# Strand and helix contacts between a minibinder and a FAS1-like dehydratase domain

The starting design is a 63-residue minibinder that lies against its target with one strand and three helices. The target is a FAS1-like dehydratase domain-containing protein from Alcaligenaceae, possibly a single domain of it.

Target sequence: MSGLAKILAPYIGLESEINVACDRVEAGAVRRHAQAIMDEHSMYGAVEADSRYGGAVAPALFPSMMFRRPLGSVDPVQEHAQDPDYDGNVASGAAGLPPIEPLRDYATLNGGAEVELFRYVRHGEQVQLKSRYLDIRETNGRRGPMVIVVVESEYRTSEEELLLRIKRTYIRSRV

Starting binder sequence: MHKRARITAEEQEELIKRIKEALGDPVQRRRIAEHIADMGRGPNDDGFLFFLMLNILIKELQR

Modelled complex:
């Protein structure tokens, strides 16, 4: 095990706190999202409630769009505006997770994703998010060592029913 | 129901290219830009295009 791998190991399995979306699933927000992705299926609107889902639903990835800071809360970009050393990317951990400090000088590249849909969220439901570092491993790249970071995010209703699981892979490299 | 979709970085890039070509219509591009502004963003603005691609892919898997 390399020295970097030993320093990274404590991050594996770290979980975020549970983050509750500040708004329930709202018809107007669903409509705007559906229109933006050009998926204007009738199941997303109140005109036709589909008994298969128990009411109007949102597109599959809508829960991932629900986690905005509350109105009037502290804006981290504004809070650090006077700090010449502040870099927005450094302050942003993945999905409420602490940043991986040994990798702060590494670039981040997209490494792909896996999405599991368990059911569509219904209008009116409250959604919560919990994420974790599922895996962190060093590997060899063309220009030297790279670190593969897999973040898993799970979206559940307030009754803890699983809606959506997303695993995002990030490739971290010094160059 | 339980559906799963996996996309590599290369597949994402190709789908993004195709979506951008399909969204050459200025009206549709404006609607997407307004939606992005409404939904706000984390530090990765390209992530919104990723989510749009995944919605399209998931829809195709349900057919």

The binder strand pairs with the backbone of target A113, V115 and L117, while helix 1 meets target N110 and G111. Helix 2 crosses target H33, A36 and R68, and helix 3 covers a largely nonpolar surface around target I37, L61 and M65. Every structure and outcome described here is computed, not measured. Each design is built on and compared with the best so far, called the template.

## The paired strand and the helical face

The first design carries K3F/R63H. Binder K3 forms a backbone hydrogen bond with target L117, whereas R63 has no lasting partner. Predicted binding is stronger, and both replacements enter the template. F3 keeps the bond and also rests against L117, while H63 remains free. The added nonpolar contact is a plausible cause, although neither replacement is tested alone.

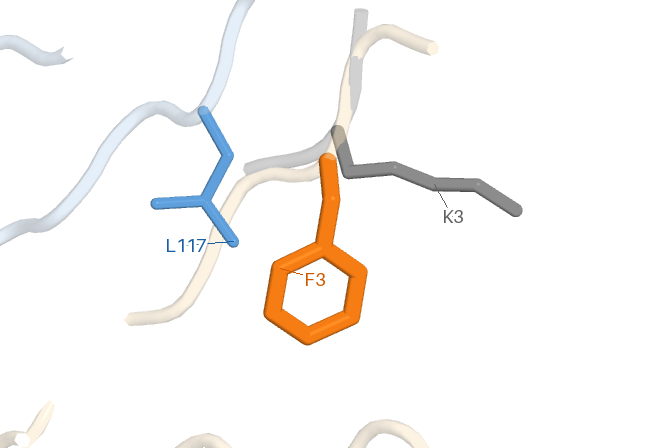
K3F beside target L117, with the old side chain in gray, the new one in orange and the target in blue. The close-ups each come from a single predicted structure, whose polar contacts are dashed; a bond that most other predictions lack is treated as absent in the text.

N55P removes a helix 3 asparagine that hydrogen-bonds to target H33 and S64 and touches I37, L61 and M65. The replacement is predicted to stabilize the complex and is kept. P55 sits against target P59, A60 and L61, and binder F51 gains contact with target L61 and A113. A compact nonpolar ring may suit this patch well enough to outweigh the lost hydrogen bonds.

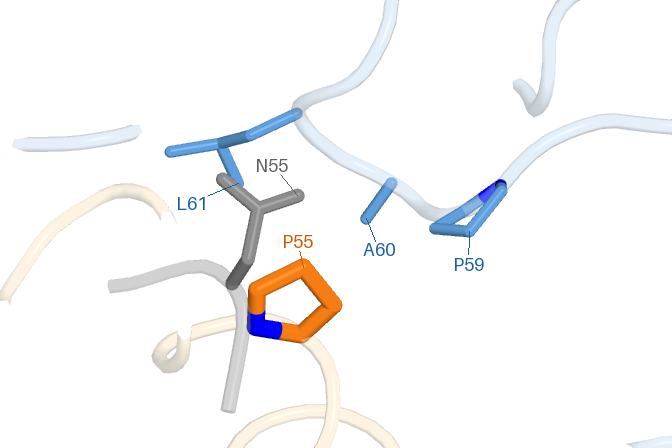
N55P with target P59, A60 and L61, the old binder overlaid on the new pose.

In helix 2, I32L alters a residue lying against target I37 and M38. It is predicted to be harmless but brings no gain, so the template stands. L32 only grazes target A36, suggesting that some packing here can be spared.

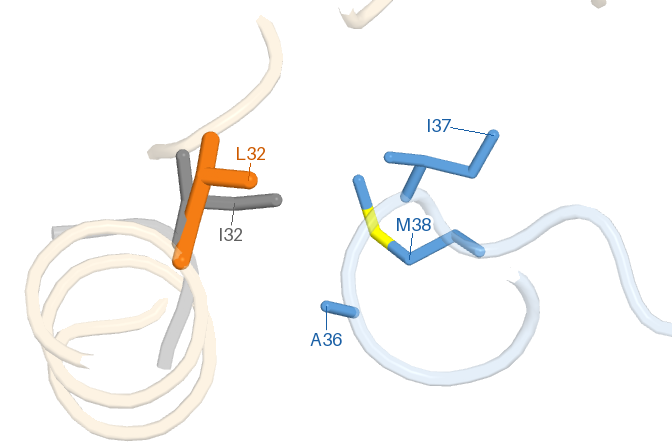
I32L near target A36, I37 and M38.

H35W replaces a histidine that hydrogen-bonds to target H33 and also touches A36. Predicted binding is much weaker, and H35 stays. The binder cannot be placed reliably, so its new contacts are unknown; the indole may simply be too large for the site.

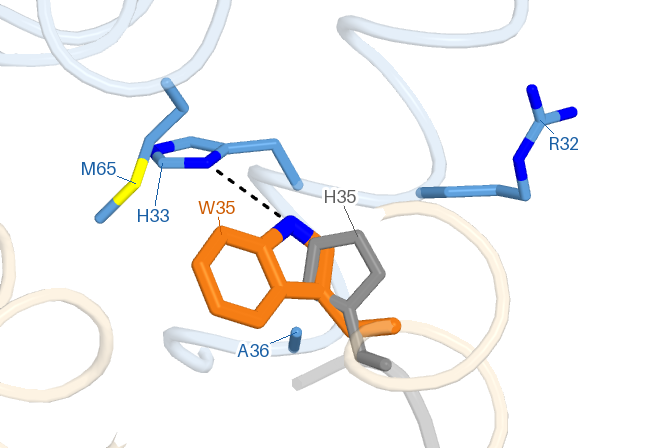
H35W among target R32, H33, A36 and M65.

Q28E/L54M changes binder Q28, which touches target M38, and binder L54, which touches target L61 and V115. The pair is predicted to be harmful and is dropped. M54 keeps the same partners, but E28 leaves M38 and helix 1 loses its hold on target N110. Either the new charge or the more flexible methionine could be responsible.

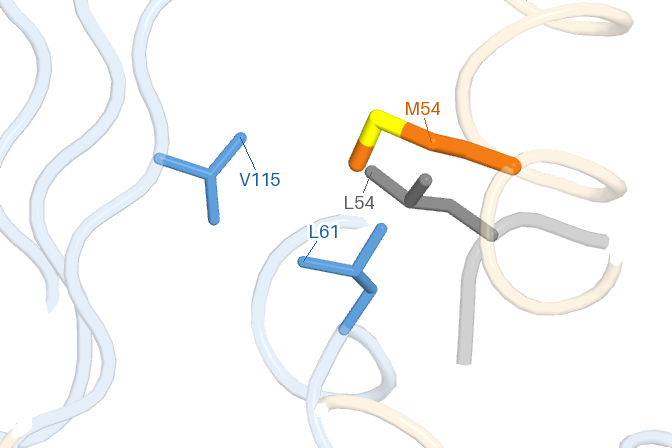
L54M beside target L61 and V115.

## The surface around target I37 and D39

I56L exchanges a helix 3 residue in contact with target D39 for its isomer. Predicted binding is essentially unchanged, as is the template. L56 brushes target I37 and M38, and neither aliphatic shape appears to offer an advantage next to the acidic D39.

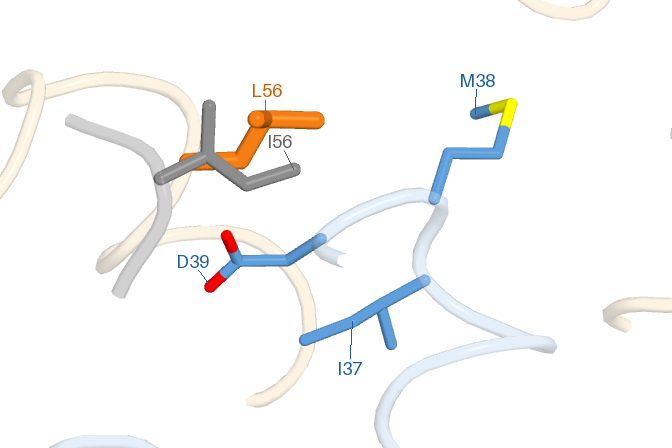
I56L with target I37, M38 and D39.

M39H/K59A affects two helices. Binder M39 lies against target M65 and R68, while binder K59 forms a salt bridge with target D39 and touches H41 and M43. The pair is predicted to destabilize the complex severely and is discarded. No dependable pose emerges. Alanine cannot supply the salt bridge, but this design alone cannot separate that loss from the effect of histidine.

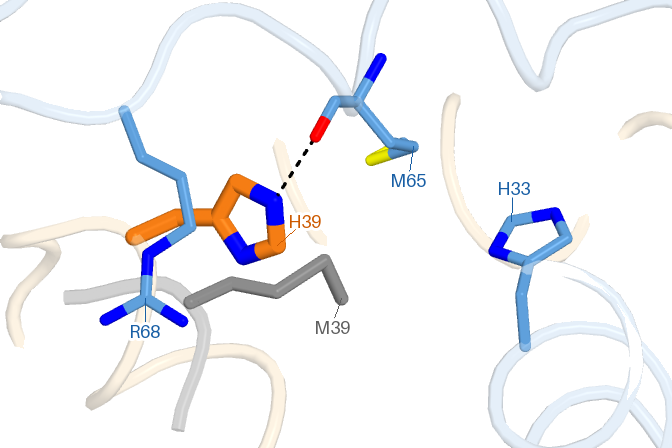
M39H near target H33, M65 and R68.

In L23I/R31Y, the original leucine skims target M38 and the arginine rests on target A36. Predicted binding is weaker, so neither replacement is kept. I23 has no stable contact, and Y31 only skirts target Q35 and A36. Helix 3 also gives up contacts with target P59 and L61 while gaining one with I37, which may reflect a less favorable seating.

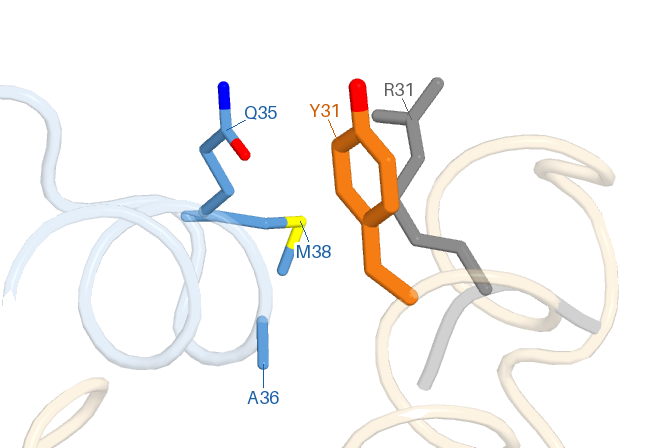
R31Y beside target Q35, A36 and M38.

F3M/L52I changes the strand residue bonded to the backbone of target L117 and a helix 3 leucine touching target I37 and M65. The combination is predicted to be very damaging and is set aside. Its pose is too uncertain to interpret. Beta-branched isoleucine might fit the helix poorly, or the aromatic ring might be missed.

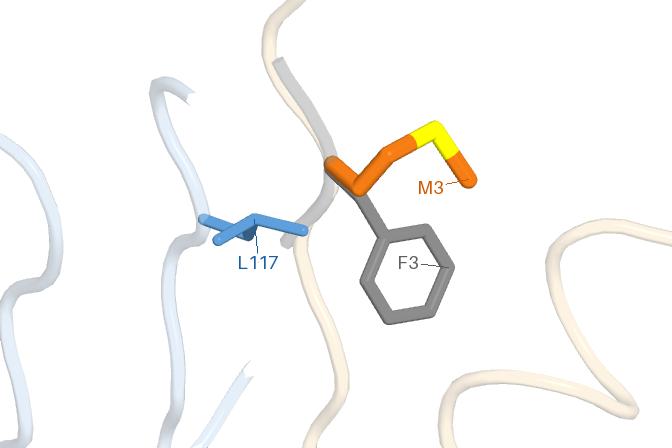
F3M next to target L117.

F51A/K59A shortens two helix 3 side chains: F51, which contacts target L61, A113 and I166, and K59, the salt-bridge partner of target D39. Predicted binding is far weaker, and the template is retained. A51 scarcely reaches target L61 and M65, and A59 has no steady partner. Both designs containing K59A fare badly, which implicates the lysine, although the space left at position 51 may also matter.

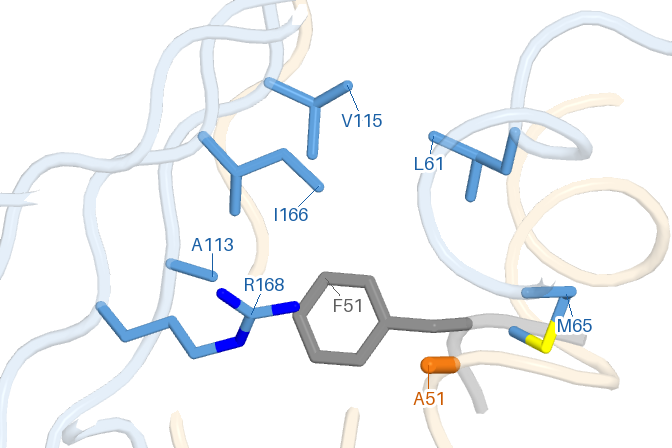
F51A among target L61, M65, A113, V115, I166 and R168.

## The amino terminus, the binder loop and helix 3

H2L/A5M lies within the binder strand, where H2 touches target F118 and A5 pairs with the backbone of target V115. The design is predicted to be advantageous and becomes the template. L2 forms a backbone hydrogen bond with target L117 and nestles along L117 to Y120, while M5 preserves the existing pairing. The contacts point to a better anchored strand end, though the two contributions are not separated.

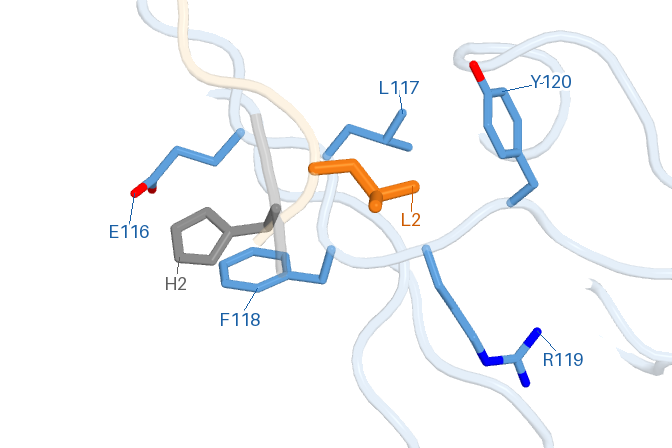
H2L alongside target E116, L117, F118, R119 and Y120.

R41F replaces a binder loop arginine that has no persistent target contact. It is predicted to be strongly harmful and is not adopted. F41 is equally detached, and the small contact changes elsewhere do not explain the result. An effect on the binder's own loop conformation is possible.

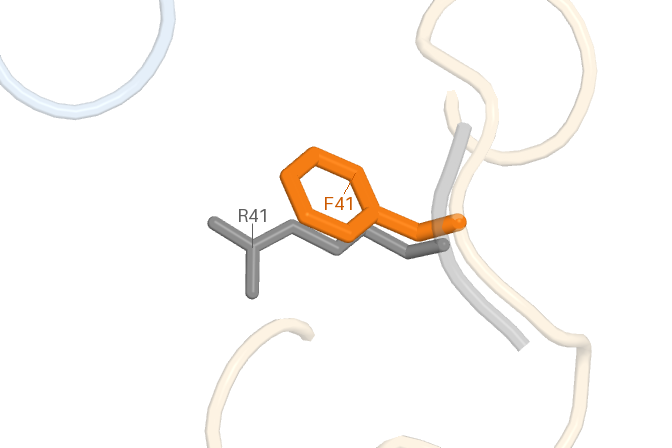
R41F, with no target residue near enough to be drawn.

F51E/I56R puts two charges into helix 3. In the template, F51 touches target L61, A113, V115 and I166, and I56 touches target D39. Predicted binding is stronger, and both replacements are carried forward. E51 retains L61 and forms a salt bridge with target R168. R56 stays beside D39 and hydrogen-bonds to the backbone of target I37. Binder Q12 also moves its hydrogen bond from target N110 to the G112 backbone. Together, these polar pairings appear to more than repay the lost aromatic packing.

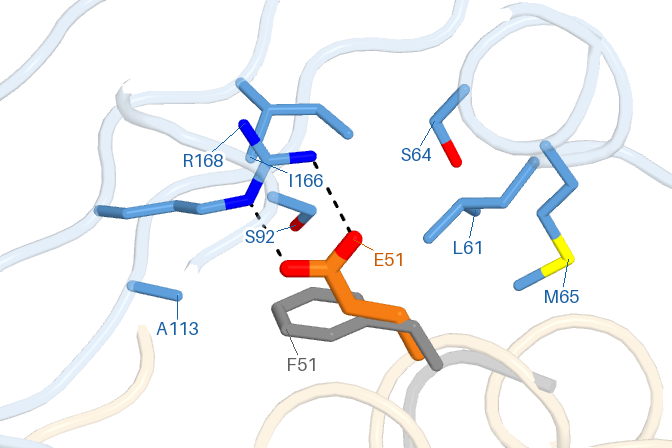
F51E with surrounding target residues, including L61, A113, I166 and R168.

L2E/H35A alters binder L2, which lies along target L117, R119 and Y120, and binder H35, which engages target H33 and A36. The pair is predicted to destabilize the complex greatly and is rejected. E2 keeps its contacts and adds a salt bridge with target R52. A35, however, only grazes A36, and binder I32 loses target I37 and M38. Loosening of helix 2 seems the likelier cause, consistent with the sensitivity seen for H35W.

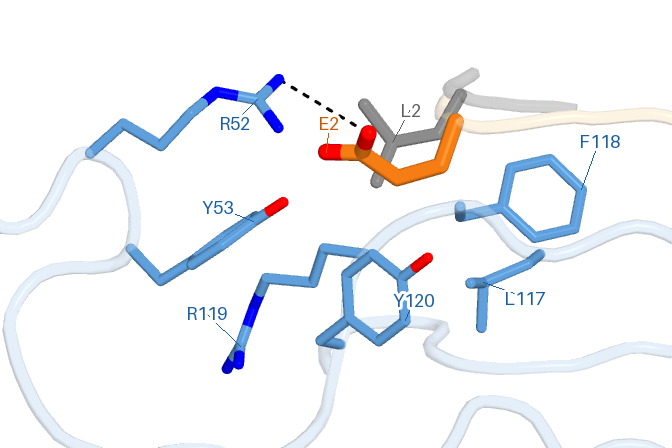
L2E near target R52, Y53 and L117 to Y120.

## Helical contacts from target G112 to R68

T8S/M39H changes binder T8, in marginal contact with target G112, and binder M39, which touches target M65 and makes a backbone hydrogen bond to R68. The pair is predicted to be tolerated without benefit, leaving the template as it is. S8 remains marginal, and H39 lies against M65 and R68. This tolerance further implicates K59A in the earlier M39H/K59A result. Binder H35 also loses its hydrogen bond to target H33, so its fit may matter more than that bond.

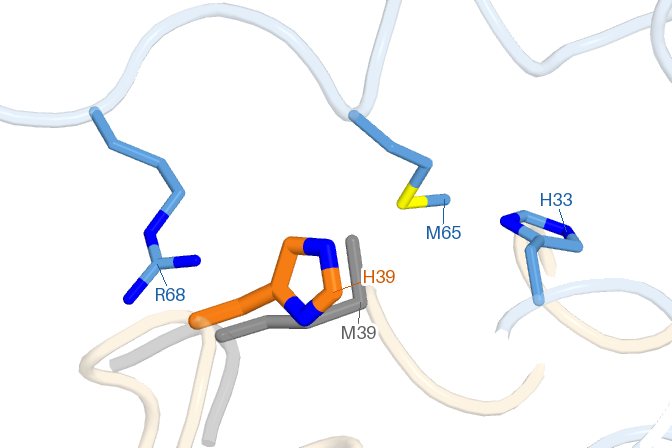
M39H with target H33, M65 and R68.

In R31N/L54I, the original residues touch target A36 and L61, respectively. Predicted binding is much weaker, and both replacements are dropped. N31 moves to target Q35, I54 loses steady contact, and binder Q12 and I32 lose interactions as well. Branching near the backbone at position 54 or the shorter reach at 31 could unsettle the helices.

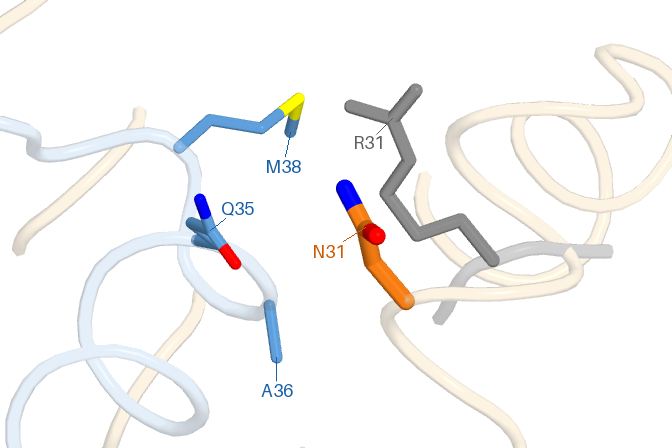
R31N beside target Q35, A36 and M38.

Q12N shortens by one methylene the helix 1 side chain that touches target G112 and hydrogen-bonds to its backbone. The replacement is predicted to be highly damaging, so Q12 remains. N12 bonds to target N110 instead, and binder M39 loses its backbone bond to target R68. Because the amide is conserved, reach is probably what matters.

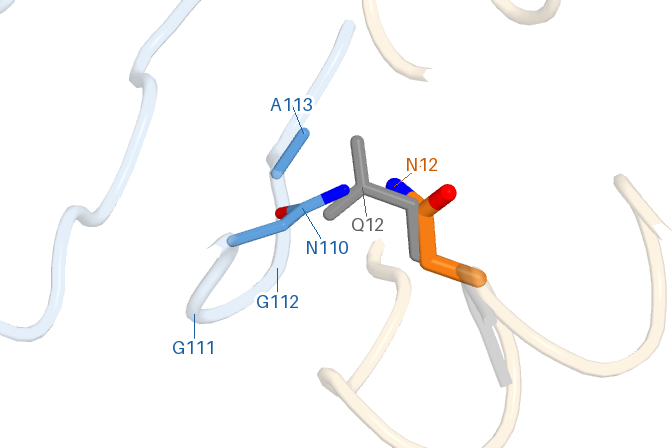
Q12N along target N110, G111, G112 and A113.

D38T/M53I replaces binder D38, which has a backbone hydrogen bond to target R68, and binder M53, which touches target I37. Predicted binding is far weaker, and the template stands. Both local contacts survive and so offer no explanation. Packing is lost between binder Q12 and target G112 and between binder E51 and target R168, perhaps because beta-branched residues strain the helices.

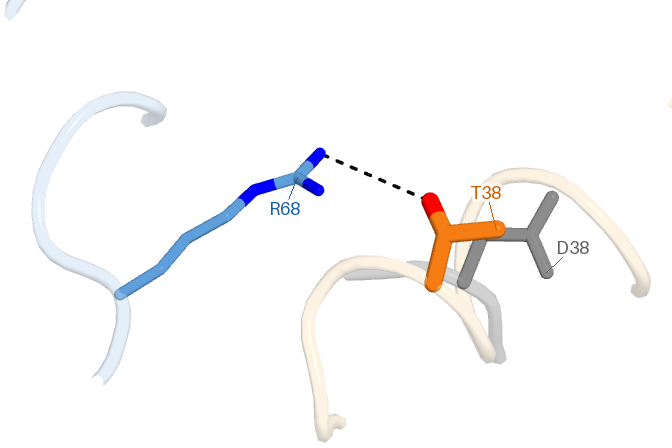
D38T next to target R68.

P55H/I58K changes binder P55, seated on target P59 and L61, and binder I58, which lightly touches target A60 and L61. The pair is predicted to be severely harmful and is not kept. The binder shifts, with H55 meeting target I37 and K58 hydrogen-bonding to target Y120, while helix 2 loses contacts along target A36 to M38. Larger, more polar side chains probably cannot occupy this patch without displacing the binder.

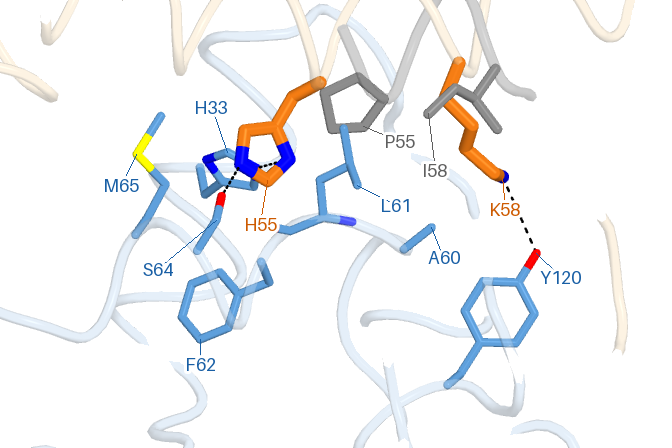
P55H/I58K with target H33, A60, L61, F62, S64, M65 and Y120, the old binder overlaid on the new pose.

## The interface as a whole

The best design carries H2L/K3F/A5M/F51E/N55P/I56R/R63H. Its predicted binding is much stronger than that of the starting design, and its interface is modelled with confidence.

Final binder sequence: MLFRMRITAEEQEELIKRIKEALGDPVQRRRIAEHIADMGRGPNDDGFLFELMLPRLIKELQH

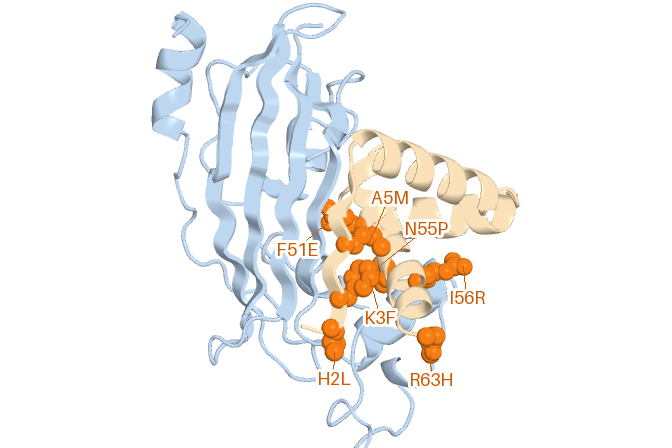
The whole final complex, with the target in pale blue, the binder in pale orange and side chains that differ from the start as orange spheres.

The predictions favor a binder strand paired with target A113, V115 and L117, with nonpolar residues at binder positions 2 and 3. Binder R4 and R6 complement target E114 and E116, although neither is varied. In helices 1 and 2, single replacements support glutamine at 12, long enough to reach target G112, and histidine at 35, fitted against target H33 and A36.

In helix 3, the predictions favor a compact proline at 55 against target P59 and L61. Evidence from paired replacements also supports leucines at 52 and 54, flanked by charged residues with specific partners: binder E51 with target R168, binder R56 with the target I37 backbone, and binder K59 with target D39. Position 32 accepts leucine, and positions 8 and 39 show some latitude. The predictions argue against shortening binder residues 12 or 59, greatly changing the size of 35, placing phenylalanine at 41, or crowding 55 and 58 with large polar groups. New beta-branched residues in helices 2 and 3 also warrant caution, even where local contacts appear intact.